# Mutating an antibody Fv against a CPBP metalloprotease

The target is a CPBP family intramembrane metalloprotease from Paenibacillus.

Target sequence: MSISSHFLDPPSVHKTQTPIMIVYAVLFSPIFEELICRKLILNQLNKHTNNNISITISALVFSVLHFDLTGFLGYVFLGIVWGYYYKKSNSIFVPILSHFLFNYFIILTQSVKG

Starting Fv, numbered sequentially along each chain: VH: EVQLVQSGAEVKKPGASVKVSCKASGYLFGYYNIYWVRQAPGQGLEWIGEIFPLFGVPNFNEKFKSRATLTVDTSTSTAYLELSSLRSEDTAVYYCAREGLETYWGQGTLVTVSS VL: DIQMTQSPSSLSASVGDRVTITCKASQNIDDFLAWFQQKPGKAPKGLIRSADSLESGVPSRFSGSGSGTDFTLTISSLQPEDFATYYCQQFYNQPLTFGQGTKVEIK

All structures and outcomes are computed rather than measured, with each effect drawn from comparing predicted interfaces.

## 1. Can leucine replace VL Phe32?

VL F32L comes out far behind the starting design in the prediction. In CDR-L1, Phe32 rests against target Asn51, Tyr84, Lys87 and Lys88, whereas the leucine variant cannot be placed reliably. A broad, flat ring probably fills this site better than a branched chain.

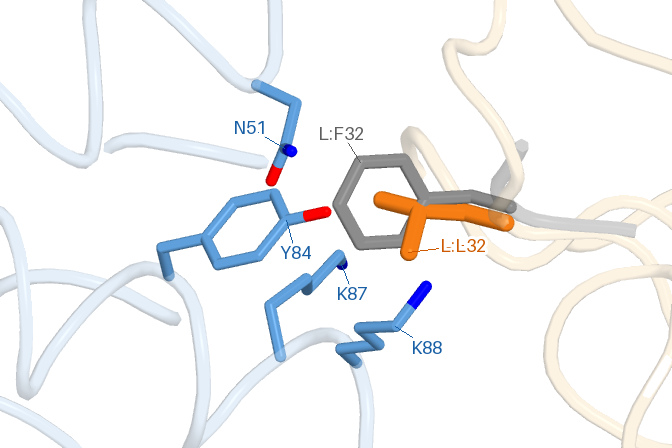
VL F32L laid onto the earlier pose, with the old side chain gray, the new one orange, and target Asn51, Tyr84, Lys87 and Lys88 blue. Only one of the repeated predictions is pictured each time, with dashes for its possible hydrogen bonds; the text goes by what most predictions agree on, which may be fewer bonds.

## 2. What do two less polar side chains do?

VH Y31F/VL Q94L comes out about level, so the starting design remains the incumbent. VH Phe31 keeps the tyrosine's contact with target Phe93 and adds Leu35, while VL Leu94 lies against target Lys47 as glutamine does.

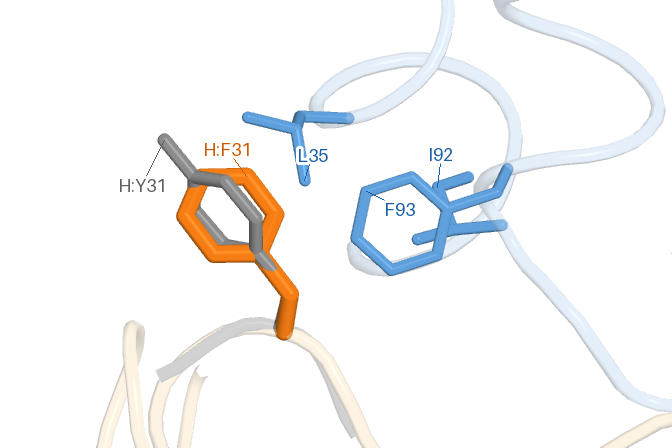
VH Y31F with target Leu35, Ile92 and Phe93.

## 3. What about tryptophan in CDR-H1 with aspartate in CDR-L3?

VH Y31W/VL Y92D comes out ahead in the prediction and becomes the incumbent. VH Trp31 extends beyond target Phe93 to cover nonpolar Ile31 and Leu35. VL Asp92 trades the tyrosine's hydrogen bond to target Asn52 for bonds to the Asn51 backbone and packing against Asn50. Other VL contacts also shift, and this variant alone cannot divide the credit.

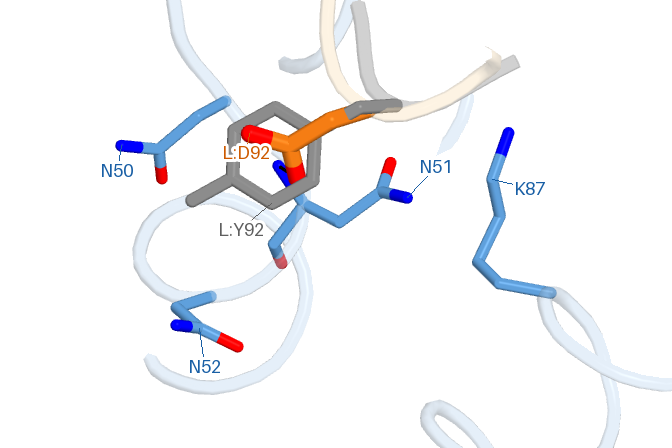
VL Y92D with target Asn50, Asn51, Asn52 and Lys87.

## 4. How does threonine fare at VL position 30?

The prediction puts VL D30T ahead, and it is carried forward. Both side chains hydrogen-bond to target Asn52, so the contacts do not explain the gain. A neutral partner may simply be cheaper to take out of water.

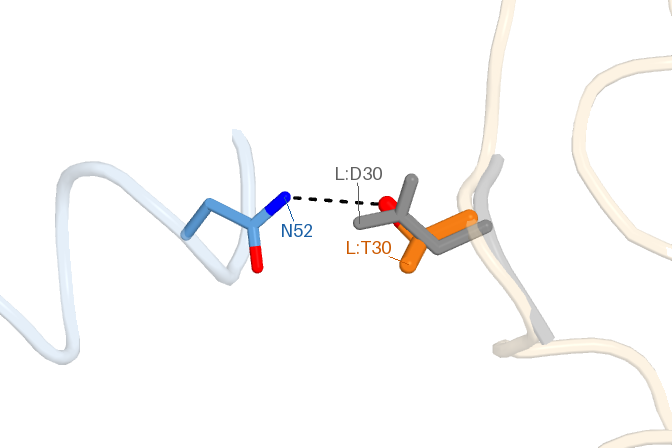
VL D30T with target Asn52.

## 5. What if tyrosine returns to VL position 92?

VL D92Y falls far behind. Tyrosine hydrogen-bonds to target Asn52, but the bonds to the Asn51 backbone disappear, as does the one from VL Thr30 to target Asn52. Aspartate therefore matters in its own right here, perhaps because its short chain lets CDR-L3 sit closely against the target backbone.

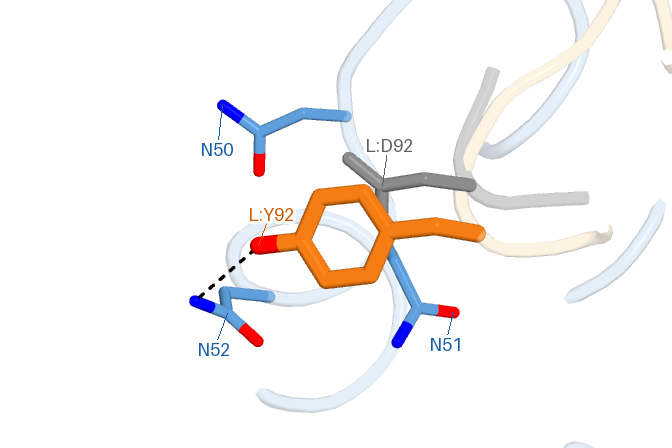
VL D92Y with target Asn50, Asn51 and Asn52.

## 6. What happens when VL Ser50 becomes glycine?

VL S50G comes out ahead and joins the incumbent. In CDR-L2, serine touches target Lys88 and bonds to its backbone; glycine bonds to that lysine through its own backbone. The lysine also gains a salt bridge with VL Asp52 and packing from VL Arg49, suggesting that the vacated space lets neighbors approach.

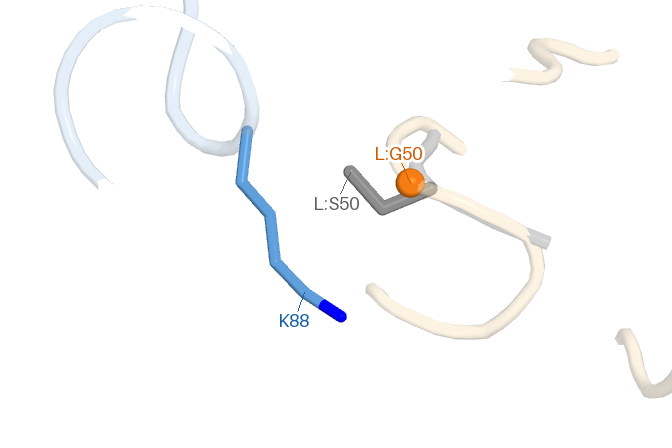
VL S50G with target Lys88.

## 7. Can leucine replace VH Phe55?

VH F55L draws about level in the prediction and is not kept. The CDR-H2 ring covers target Leu35, Lys39 and Leu40, while leucine only grazes Leu40. A new hydrogen bond from VH Asn59 to target Lys47 may compensate, or the ring may contribute little.

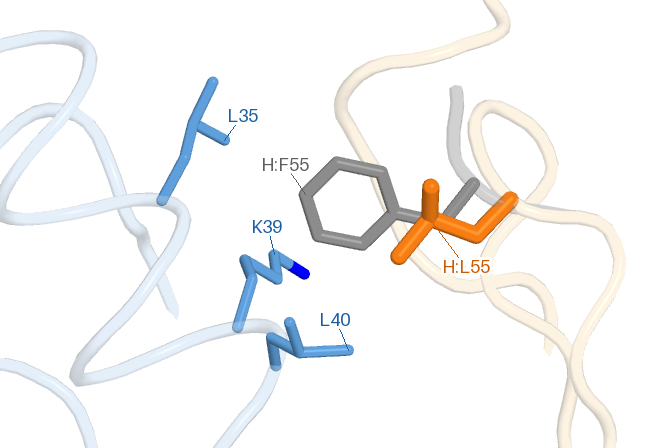
VH F55L with target Leu35, Lys39 and Leu40.

## 8. How does aspartate fare at VH position 58?

VH P58D comes out neither ahead nor behind, leaving the incumbent in place. Proline scarcely reaches target Lys47. Aspartate bonds to it through the backbone, with no salt bridge to use the new charge, and VH Phe55 loses contact with target Lys39.

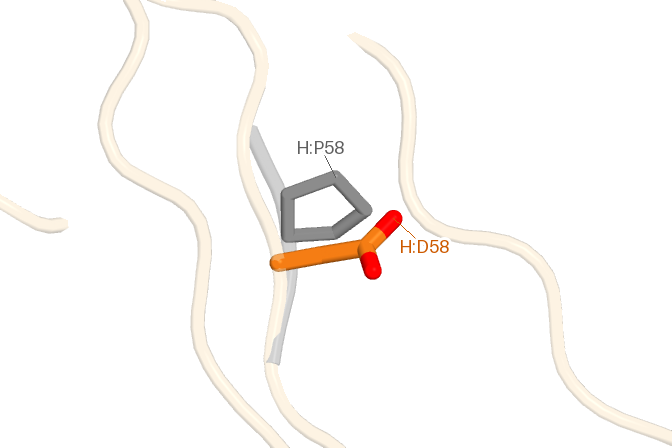
VH P58D, with no target residue close enough to draw.

## 9. Can isoleucine replace VH Tyr32?

VH Y32I lands behind the incumbent. Both residues touch target Phe93, though a ring may suit that aromatic partner better. Elsewhere, VL Phe91 loses contact with target Lys87 and VH Asn59 gains a bond to target Lys47, so the cause is uncertain.

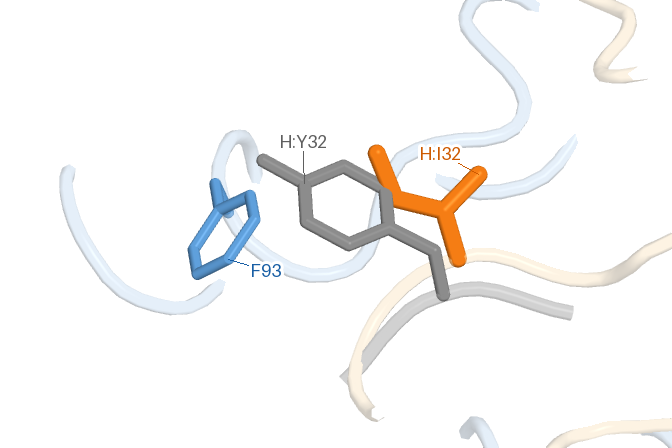
VH Y32I with target Phe93.

## 10. What does a methyl group do at VL position 50?

VL G50A roughly ties with the incumbent, and glycine stays. Alanine packs against target Lys88 in place of the backbone hydrogen bond, and VL Asp31 loses its salt bridge to that lysine. The new packing may offset these losses.

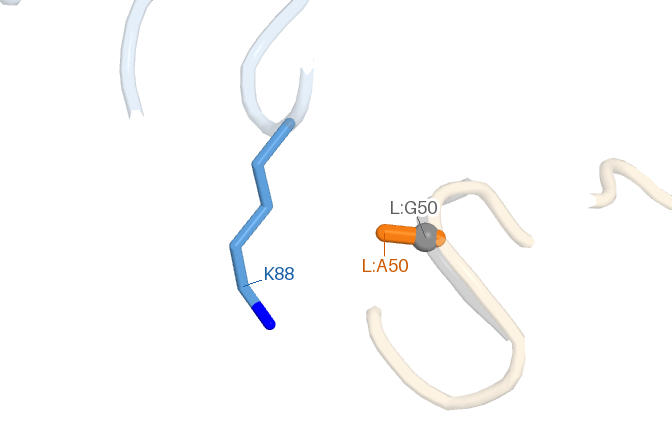
VL G50A with target Lys88.

## 11. What about proline at VL position 32?

The prediction places VL F32P far behind. The incumbent's ring lies against target Asn51 and Tyr84, but no dependable arrangement emerges with proline. Besides removing the ring, proline may distort CDR-L1.

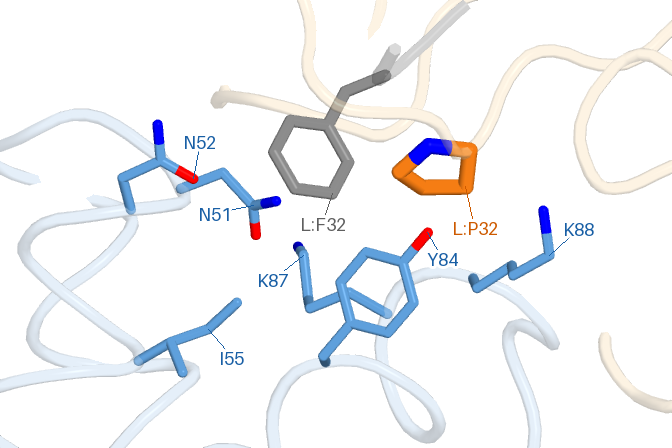
VL F32P with target Asn51, Asn52, Ile55, Tyr84, Lys87 and Lys88.

## 12. And serine at the same position?

VL F32S also comes out far behind. Serine hydrogen-bonds to target Asn51, but the ring's packing is gone and VL Thr30 loses its bond to target Asn52. With leucine, proline and serine all trailing, the missing aromatic surface is the likeliest common cause.

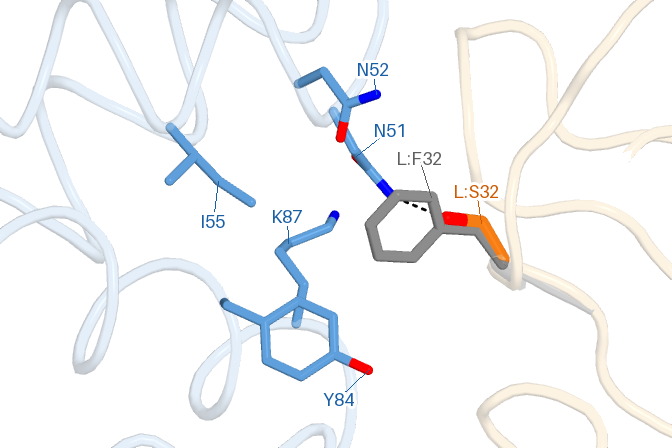
VL F32S with target Asn51, Asn52, Ile55, Tyr84 and Lys87.

## 13. What happens when VH Asn33 becomes lysine?

VH N33K finishes behind in the prediction. This CDR-H1 asparagine hydrogen-bonds to target Lys39. Lysine gives up that bond and brings a positive charge near target Lys87, where repulsion plausibly adds to the cost.

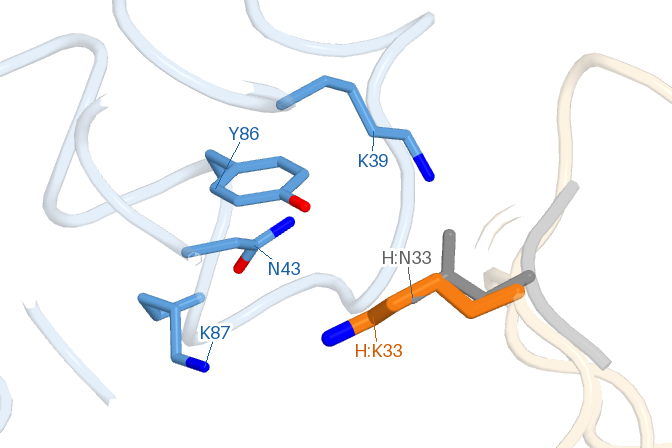
VH N33K with target Lys39, Asn43, Tyr86 and Lys87.

## 14. What if VL positions 30 and 92 both revert?

VL T30D/D92Y comes out far behind. VL Asp30 only brushes target Asn52, where threonine makes a hydrogen bond. VL Tyr92 bonds through its backbone to target Asn46 but loses the bonds to Asn51. This agrees with the separate comparisons in variants 4 and 5.

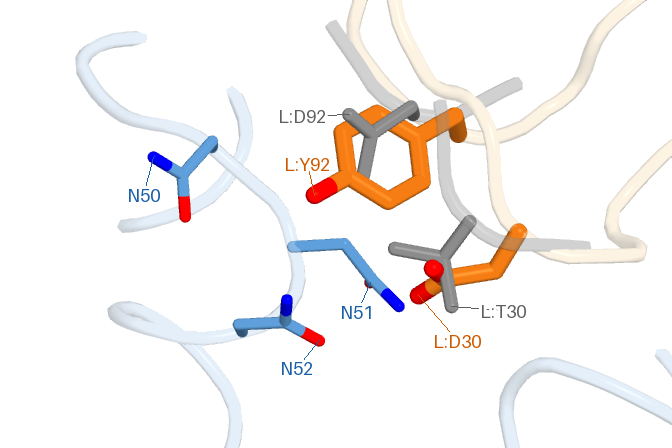
VL T30D/D92Y with target Asn50, Asn51 and Asn52.

## 15. Can leucine replace VH Tyr35?

VH Y35L ends up about even and is not adopted. Tyrosine hydrogen-bonds to target Asn90, whereas leucine makes no lasting contact. VH Glu99 loses its salt bridge to target Lys39 and settles against Asn90, so these two polar links seem dispensable or replaceable.

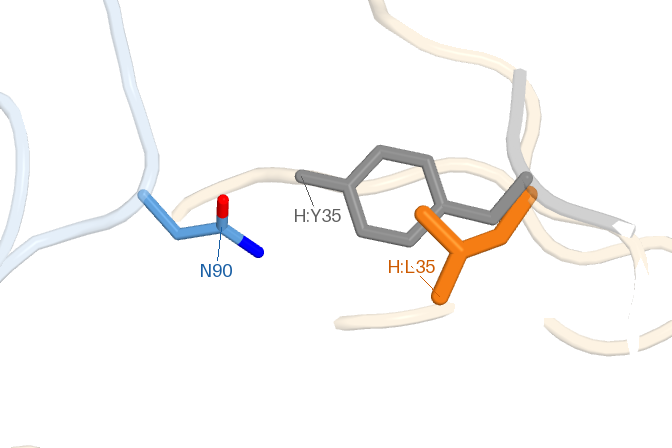
VH Y35L with target Asn90.

## 16. How does lysine fare at VL position 50?

VL G50K drops far behind in the prediction. Lysine replaces glycine's backbone bond to target Lys88 with packing against Tyr84 and Lys88 and a hydrogen bond to Tyr84, while VL Asp31 loses its hold on both. The long, positive chain probably displaces an acidic partner better suited to this patch.

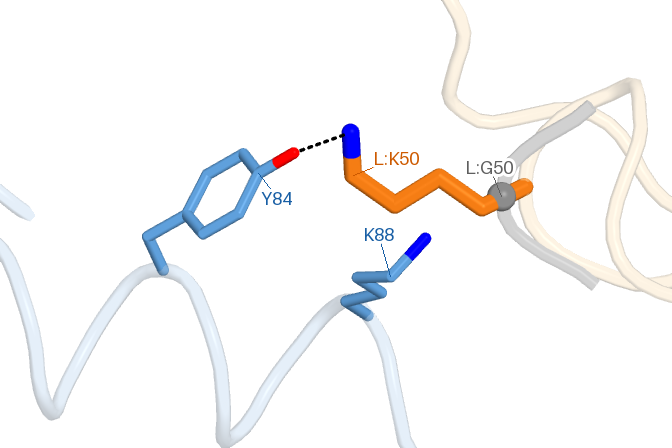
VL G50K with target Tyr84 and Lys88.

## Which design leads overall?

Variant 6, carrying VH Y31W and VL D30T/S50G/Y92D, comes out far ahead of the starting design, with a confidently predicted interface.

Its sequence: VH: EVQLVQSGAEVKKPGASVKVSCKASGYLFGWYNIYWVRQAPGQGLEWIGEIFPLFGVPNFNEKFKSRATLTVDTSTSTAYLELSSLRSEDTAVYYCAREGLETYWGQGTLVTVSS VL: DIQMTQSPSSLSASVGDRVTITCKASQNITDFLAWFQQKPGKAPKGLIRGADSLESGVPSRFSGSGSGTDFTLTISSLQPEDFATYYCQQFDNQPLTFGQGTKVEIK

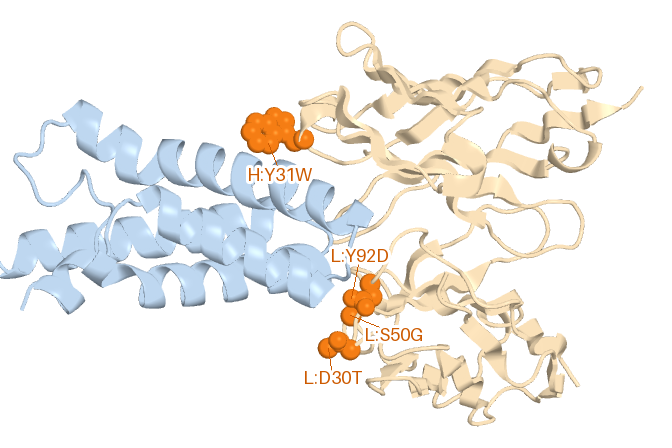
The whole final complex, with the target pale blue, the binder pale orange and the side chains that differ from the start as orange spheres.

## What does this target want from a binder?

In VL, the predictions most strongly favor the Phe32 ring against target Asn51 and Tyr84, and a short aspartate at position 92 beside the target's Asn51 backbone. They also prefer neutral VL Thr30 for target Asn52, and glycine or alanine at VL position 50. With glycine, VL Asp31 and Asp52 both pair with target Lys88.

In VH, they favor aromatic Tyr32 against target Phe93 and neutral, polar Asn33 at target Lys39. VH Trp31 covers the target's nonpolar Ile31, Leu35 and Phe93, though its own contribution is never isolated. VH positions 35, 55 and 58 tolerate the mutations tried.

The predictions disfavor removing the ring at position 32 of either chain, restoring tyrosine at VL position 92, and placing lysine beside target Lys87 or Lys88.